# A minibinder for a DUF669 domain-containing protein: design review

The binder covered a mostly polar face of a DUF669 domain-containing protein from Bacillota. Strands supplied aromatic patches and charged or amide side chains, and a nearby loop added a serine, an aspartate and a lysine. The starting minibinder met this face largely through helices 2, 3 and 5 and the loop between the first two of these. Whether any version binds is unknown: the structures were modelled, and each verdict on binding came from a computed estimate of the interface, not an experiment.

Target sequence: MADHELQWDSEIEKDGGEFIVLPAGEYDFTVTKFERGRFAGSDKLPACNQAKLTLTIHSPQGDVDVFDNLYLHTITEGLLSNFFAGIGQKKKGEKLRMNWGTVVGATGRVKLEVHEWTGNDGQPKKNNQVKTFIPADEVKQPGYTTPFPTQGSGFTPGQF

Starting binder, the first reference: SNRALAKLLRLLRAQPDPDARIDALYEQVKKHGRYMDQFVLDDILQTVLGLPASRIREGLDDDDIENIAQIFQFEAAAGDFTREAFRRLLEKSQ

Backbone model:
């Protein structure tokens, strides 16, 4: 269990990488990393600052890191509000002064989905993506199962 | 203009049949939509350009690929992302 130096002939078993892909569903998460970045801009979203987040998703299969970007622009303000509501810092209709210094260590629930594609080698590939954050005041009472998503992909056409 | 997109356009134009490759890239970007990220884009570029990742990195570094993926994600997320809009996006990077 304790970390130690390996010998040249030590056996190794643990594989590298973050290859667990969780079934689509709701999971507890912790924000484990936050970095400030800059979005270069596109036709639909002008250049703006961005928050680069690593979410560690907690599951019976183990912890999985999922990456998510948030953009500091009024065009995407609803997505910012969803995130802060998800970590319990914002209620519906409330004005919030964002504080990015407190997001690492924050927790909540998130709906994940699975994105599948064919890789450049012809092999099927998949990863987890954030569908939406679940507002902390909407986290279900004990004994309920939150329905798996009813709202589409979590990224509504025309939000840009 | 966007420097990362300009690098991508130059790389596409350096290959045989660049118009066909630009069209193939558009179809992949449209298909992935809001799910576009740097990992998906890295796979797409290898297929579209017919080059291994190491050769692509001679023209596009990791930051370029991340920036392009974010641009493509926003542009393709809505259902009105046309081939003409995609070509214009690339051309405006010059």
């Amino acid at each position: 269990m304790a970390d130690h130096e390996l010998q040249w002939d030590s056996e190794i078993e643990k594989d590298g990488g973050e290859f667990i892909v969780l079934p689509a569903g709701e999971y507890d998460f912790t924000v484990t990393k936050f970095e400030r970045g800059r979005f270069a801009g596109s036709d639909k979203l002008p250049a703006c600052n961005q928050a680069k987040l690593t979410l560690t998703i907690h599951s019976p299969q183990g912890d999985v890191d999922v990456f998510d970007n948030l953009y500091l622009h009024t065009i995407t303000e609803g997505l910012l509000s969803n995130f802060f509501a998800g970590i319990g810092q914002k209620k519906k209709g409330e004005k919030l002064r964002m504080n990015w210094g407190t997001v690492v260590g924050a927790t909540g629930r998130v709906k994940l989905e699975v994105h599948e594609w064919t890789g450049n080698d012809g092999q099927p590939k998949k990863n987890n993506q954030v569908k939406t954050f679940i507002p902390a005041d909407e986290v279900k009472q004990p004994g309920y199962t939150t329905p798996f998503p009813t709202q589409g992909s979590g990224f509504t056409p025309g939000q840009f | 203009s966007n420097r990362a997109l300009a690098k991508l356009l130059r790389l596409l134009r350096a290959q045989p049949d660049p118009d066909a490759r630009i069209d193939a890239l558009y179809e992949q970007v449209k298909k992935h939509g809001r799910y576009m990220d740097q990992f998906v884009l890295d796979d797409i570029l290898q297929t579209v350009l017919g080059l291994p990742a190491s050769r692509i990195r001679e023209g596009l570094d990791d930051d370029d690929i991340e920036n392009i993926a974010q641009i493509f994600q926003f542009e393709a997320a809505a259902g009105d992302f046309t081939r003409e809009a995609f070509r214009r996006l690339l051309e405006k990077s010059q």

In the starting model, binder Glu75 on helix 5 met target Ser42, Asp43 and Lys44, while binder Arg34 paired with target Glu113. Binder Asp43 on helix 3 reached target Trp117, Asn120 and Lys125.

## Round 1: Q70S, I71T and E75Y

These helix 5 swaps were together predicted to be deleterious, so the reference stayed. Glu75 had hydrogen-bonded to target Ser42 and to the backbone of target Asp43 and Lys44; Tyr75 kept only a hydrogen bond to Asp43. Thr71 made weaker contact with target Phe39 than Ile71 had, and Ser70 exchanged a hydrogen bond to target Gln50 for one to Tyr71. Losing the acid beside Lys44 probably hurt, though the swaps were not separated.

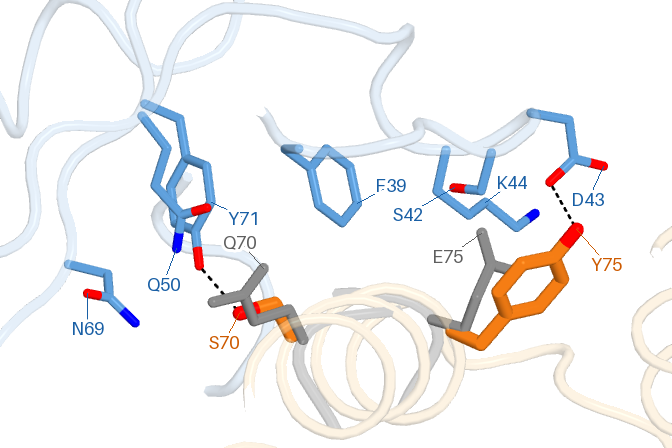
Close-up of E75Y and Q70S near target Phe39, Ser42, Asp43, Lys44 and Tyr71, with the old side chains gray, the new ones orange and the target's residues blue. Only one of the repeated predictions is pictured each time, with dashes for its possible hydrogen bonds; the discussion ignores those that don't recur across predictions.

## Round 2: Q46N and G79L

The pair, on helix 3 and in the loop after helix 5, ranked lower than the reference, which was kept. Asn46 still packed against target Asn120, as Gln46 had. Neither Gly79 nor Leu79 held a steady contact with the target. Binder Glu75 even gained a salt bridge with target Lys44, so the contacts do not explain the drop.

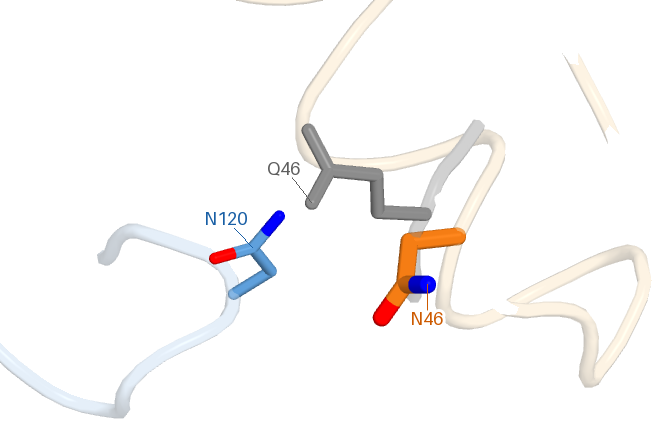
Close-up of Q46N beside target Asn120.

## Round 3: H32F, E75G and A78L

This set was computed to be strongly unfavorable, and the reference did not change. The model gave no trustworthy placement for the variant, so only the old contacts can be discussed. His32 on helix 2 had hydrogen-bonded to target His115 and packed on Trp117, Glu75 had held the Ser42 to Lys44 loop, and Ala78 had only grazed Lys44. Phe32 and Gly75 both lack the polar groups of the side chains they replaced, a plausible part of the loss.

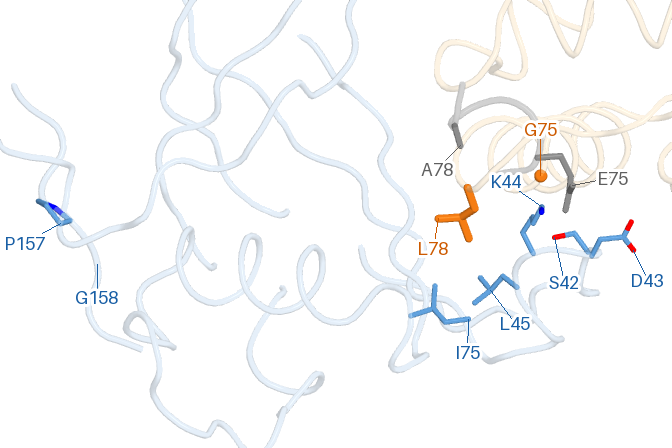
Close-up of E75G and A78L near target Ser42, Asp43, Lys44 and Leu45.

## Round 4: F39Y and L89Y

Together these swaps were predicted to be deleterious, leaving the reference in place. On helix 3, Phe39 had hardly met target Phe67, and Tyr39 made only marginal contact with target Trp117 and Asn127. On helix 6, Tyr89 packed against target Ser42 and Asp43, where Leu89 had made slight contact. Binder Phe74 lost its packing on target Thr76, but that small change does not clearly account for the result.

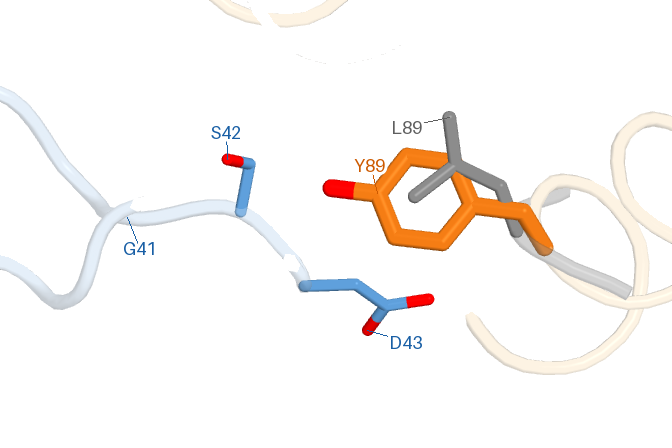
Close-up of L89Y near target Gly41, Ser42 and Asp43.

## Round 5: H32Q and F74Y

The combination was predicted to be neutral, and the reference was retained. Gln32 preserved the hydrogen bond to target His115 but not the packing on Trp117. On helix 5, Tyr74 still packed on target Leu45 and Thr76 and added Lys44, while giving up Phe39 and Tyr71. The retained polar contact at position 32 may have helped offset the losses.

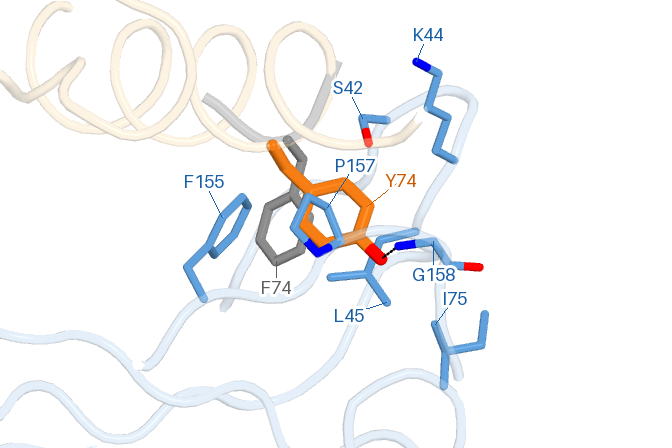
Close-up of F74Y near target Ser42, Lys44, Leu45 and Phe155.

## Round 6: R34L and I71K

A large drop was computed for this pair, so neither swap was carried forward. No dependable pose came with it. In the reference, Arg34 formed a salt bridge with target Glu113 and packed on Phe155, while Ile71 packed on target Phe39 and Ser42. Leu34 cannot replace the positive charge opposite Glu113, which offers one likely reason; the share due to Lys71 is unknown.

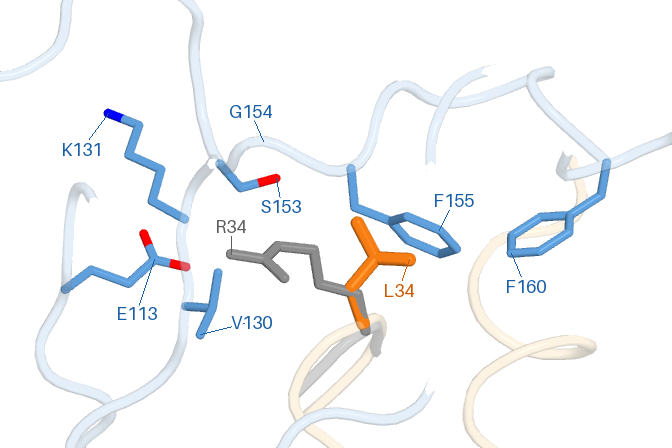
Close-up of R34L, laid onto the earlier design's pose, near target Glu113, Phe155 and Phe160.

## Round 7: H32I, R34T and D43Y

This triple swap ranked far lower than the reference, which remained unchanged. Again the variant's pose could not be trusted. The original side chains had bonded to target His115 (His32), Glu113 (Arg34), and Trp117, Asn120 and Lys125 (Asp43). Thr34 and Tyr43 both lack the charge needed for the former salt bridges, a plausible cause that cannot be pinned on either swap.

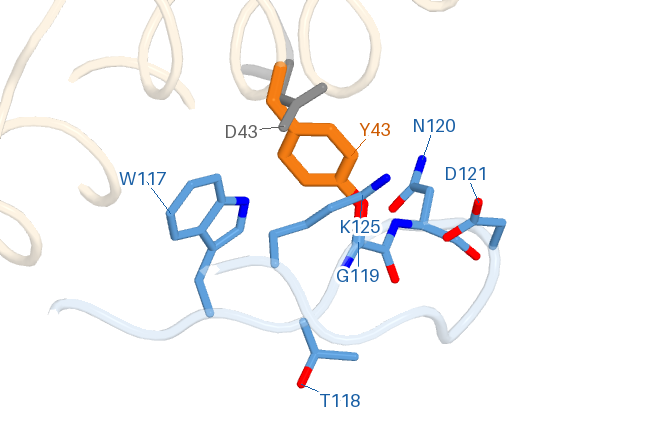
Close-up of D43Y near target Trp117, Gly119, Asn120 and Lys125.

## Round 8: Y35Q and A77N

Little separated this pair from the reference: it was predicted to be neutral and was not adopted. In the loop before helix 3, Gln35 kept its packing on target His115 and Gln129 and its backbone hydrogen bond to Gln129, but lost contact with Glu113. Asn77 no longer packed on target Phe155 as Ala77 had. The surviving contacts at position 35 may explain why so little changed.

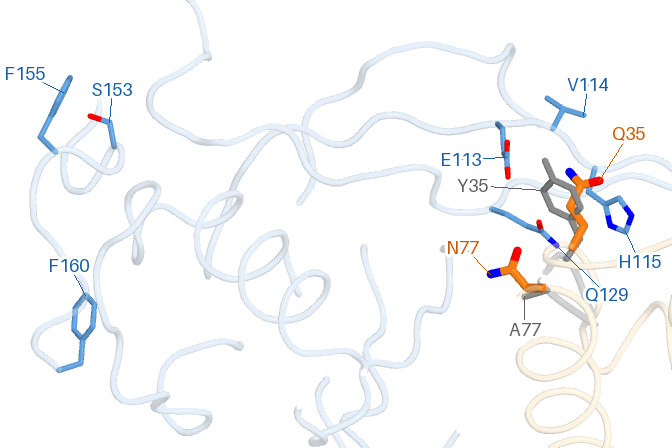
Close-up of Y35Q and A77N near target Glu113, His115, Gln129 and Phe155.

## Round 9: Y35H and F39M

Both swaps were carried forward, since together they were predicted to be strongly beneficial and became the new reference. His35 retained the packing on target Glu113, His115 and Gln129, and its side chain hydrogen-bonded to Gln129 as well as Glu113. Met39 packed on target Trp117 and Asn127, a region Phe39 had not engaged. The nonpolar Met side chain plausibly suited Trp117, but credit cannot be divided between the swaps.

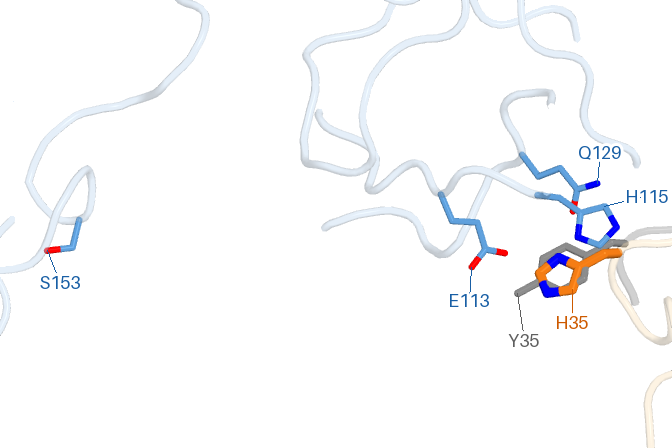
Close-up of Y35H near target Glu113, His115 and Gln129.

## Round 10: E66S and E75W

On helix 5, this pair was computed to be strongly unfavorable, and the round 9 design stayed the reference. Glu66 had formed a salt bridge with target Lys52; Ser66 made only faint contact with Gln50 and Asn69. Trp75 packed on target Asp43 and Lys44 but lost Ser42 and the backbone hydrogen bond to Lys44. Both swaps removed an acid near a target lysine, a likely shared weakness.

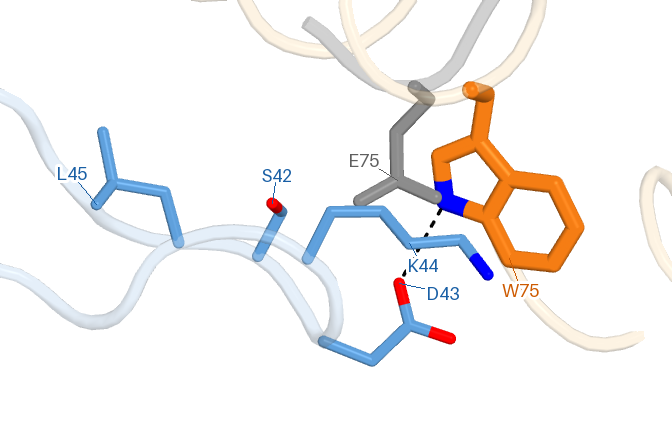
Close-up of E75W near target Ser42, Asp43, Lys44 and Leu45.

## Round 11: Q70S and F74I

These helix 5 swaps were predicted to be beneficial together, and the variant took over as the reference. Ile74 packed on target Phe39, Leu45, Tyr71 and Phe160, whereas Phe74 had lately rested on Lys44, Leu45 and Thr76. Ser70 stayed against Phe39 and exchanged its hydrogen bond to Gln50 for ones to Asn69 and Tyr71. Nonpolar Ile74 among aromatic neighbors is a reasonable explanation, although Ser70 came with it.

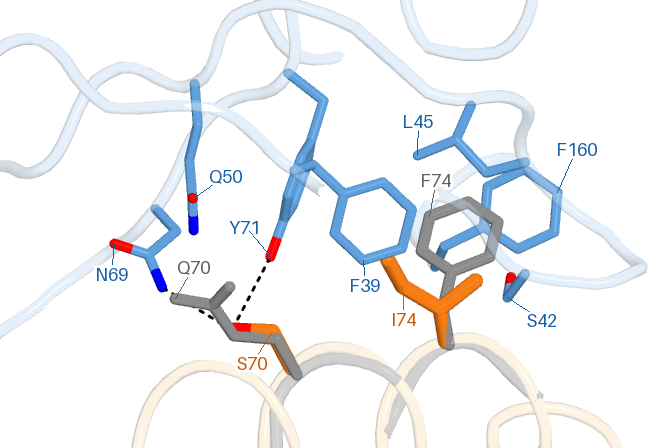
Close-up of F74I and Q70S near target Phe39, Leu45, Asn69, Tyr71 and Phe160.

## Round 12: H32Y and D43M

The two swaps ranked far lower together, so the reference held. Tyr32 packed on target His115 and Trp117 but lost the hydrogen bond to His115. Met43 packed on target Trp117, Gly119 and Asn120, yet Asp43's hydrogen bonds to Trp117 and Asn120 disappeared. Added packing apparently did not make up for lost polar contacts, though the swaps remain entangled.

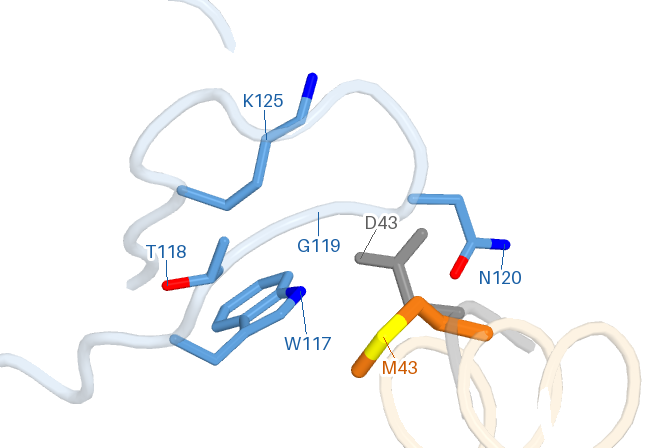
Close-up of D43M near target Trp117, Gly119, Asn120 and Lys125.

## Round 13: D37N and L89V

With both changes in place, the design was predicted to be deleterious relative to the reference, which was kept. Asp37, in the loop before helix 3, had hydrogen-bonded to target Asn127 and Gln129; Asn37 only brushed them. Val89 touched target Asp43 weakly instead of packing on Ser42 as Leu89 had. Weaker polar contact at position 37 may have contributed.

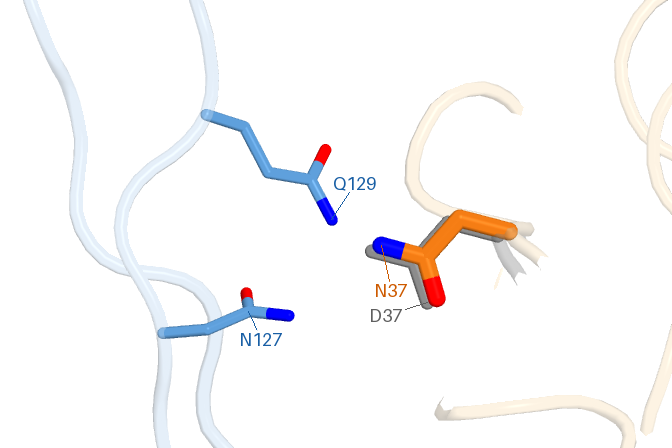
Close-up of D37N near target Asn127 and Gln129.

## Round 14: T47S, E66D and I71A

All three swaps entered the new reference, because the set was predicted to be beneficial. Asp66 kept the salt bridge with target Lys52 and added hydrogen bonds to Gln50 and Asn69. Ala71 still packed on target Phe39, and Ser47, on helix 3, made the same faint contact with Asn120 as Thr47. Elsewhere, binder Asn2 gained contact with Ala40 and Gly41. Keeping the acid at position 66 fits the gain, but the swaps were not tested apart.

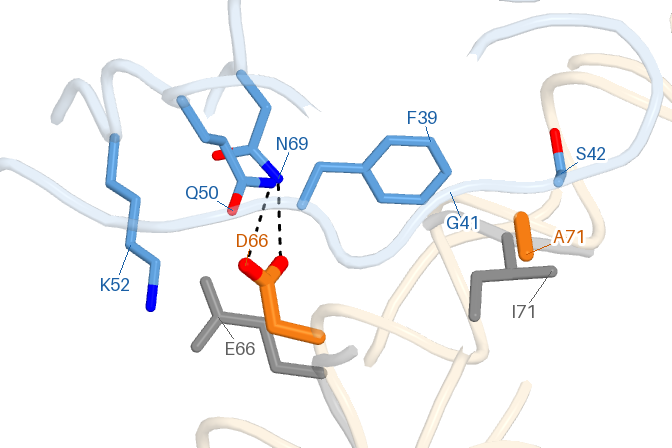
Close-up of E66D and I71A near target Phe39, Gln50, Lys52 and Asn69.

## Round 15: D37S, I74A and D80N

This set was computed to be strongly unfavorable against the round 14 design, which remained the reference. Ser37 made only marginal contact with target Asn127 and Gln129. Ala74 kept Phe160 but lost Phe39, Leu45 and Tyr71, while Asn80, in the loop after helix 5, lost Asp80's salt bridge with target Lys44. The smaller Ala74 and the missing charge at position 80 could both have contributed.

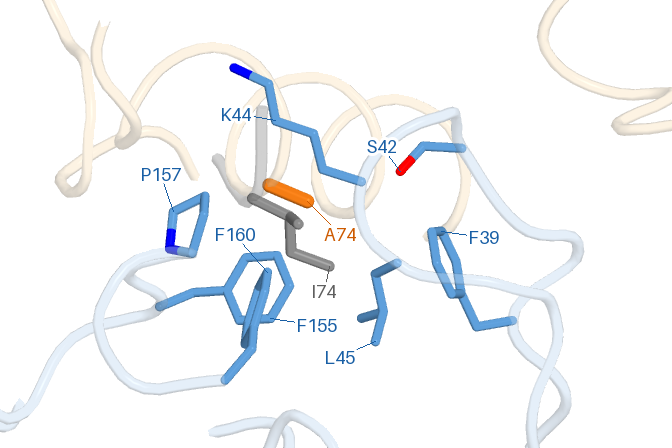
Close-up of I74A near target Phe39, Leu45, Phe155 and Phe160.

## Round 16: D37Q and E75H

The pair ranked lower than the reference and was not carried forward. Gln37 moved to the backbone of target Phe67 and packed on Gln129, losing the hydrogen bonds to Asn127 and Gln129. His75 still met Ser42 and Lys44 but lost the hydrogen bonds to the backbone of Asp43 and Lys44. Replacing the acid beside Lys44 is again a plausible cost, with Gln37 a possible contributor.

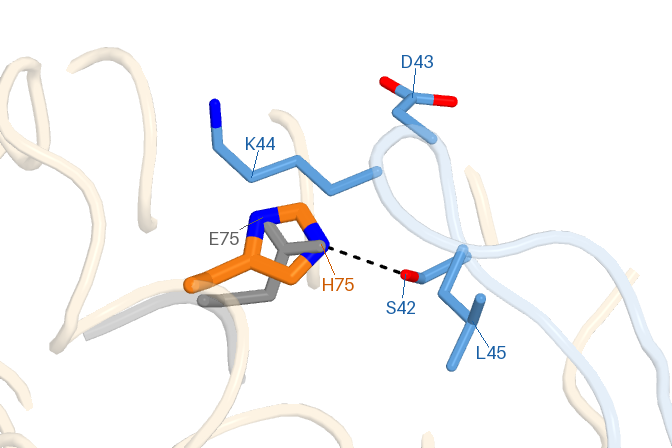
Close-up of E75H near target Ser42, Asp43, Lys44 and Leu45.

## The best design

The round 14 design finished as the overall best and was predicted to be far better than the start. It carried Y35H, F39M, T47S, E66D, Q70S, I71A and F74I.

Final binder: SNRALAKLLRLLRAQPDPDARIDALYEQVKKHGRHMDQMVLDDILQSVLGLPASRIREGLDDDDIDNIASAFQIEAAAGDFTREAFRRLLEKSQ

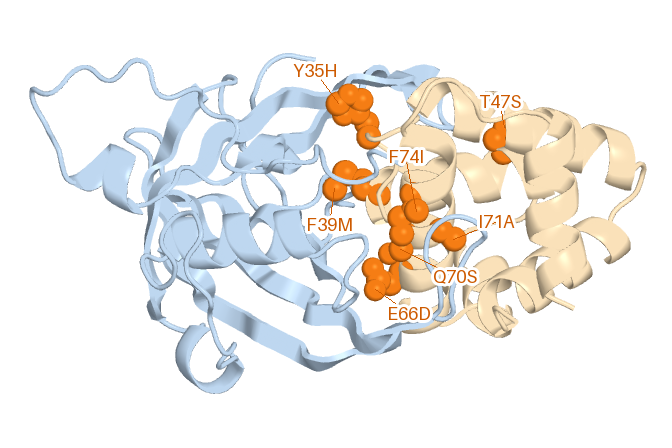
The whole final complex, with the target pale blue, the binder pale orange and the side chains that differ from the start shown as orange spheres.

## What this target wants from a binder

The predictions favored acids where the target presents lysines. Glu75 suited the Ser42 to Lys44 loop, and every set replacing it, whether with Tyr, Gly, Trp or His, ranked lower. At position 66, Asp or Glu could pair with target Lys52; the set containing Ser fell sharply. Asp80 facing Lys44 also looked worth keeping, on the evidence of one mixed round.

On the Trp117 side, Asp43 was favored over Tyr or Met, and Asp37 over Asn, Ser or Gln. Arg34 appeared valuable opposite target Glu113. Position 32 seemed to want a side chain able to hydrogen-bond to target His115: His served, Gln came out neutral in its pair, and sets with Phe, Ile or Tyr fell far. His35 and Met39 were favored as a pair.

Against target Phe39, Leu45 and Tyr71, position 74 favored a nonpolar side chain with enough bulk: Ile did well, while Ala came with a large drop. Position 71 accepted small Ala, but sets with Thr or Lys fared worse. Ser70 appeared in both a losing and a winning set, so its value depends on context or on its partners.

The main things to avoid are removing acids near Lys44 and Lys52, and trading polar contacts around His115 and Trp117 for bulk alone. Since every round combined swaps, these remain predicted preferences; testing the swaps singly would sharpen them.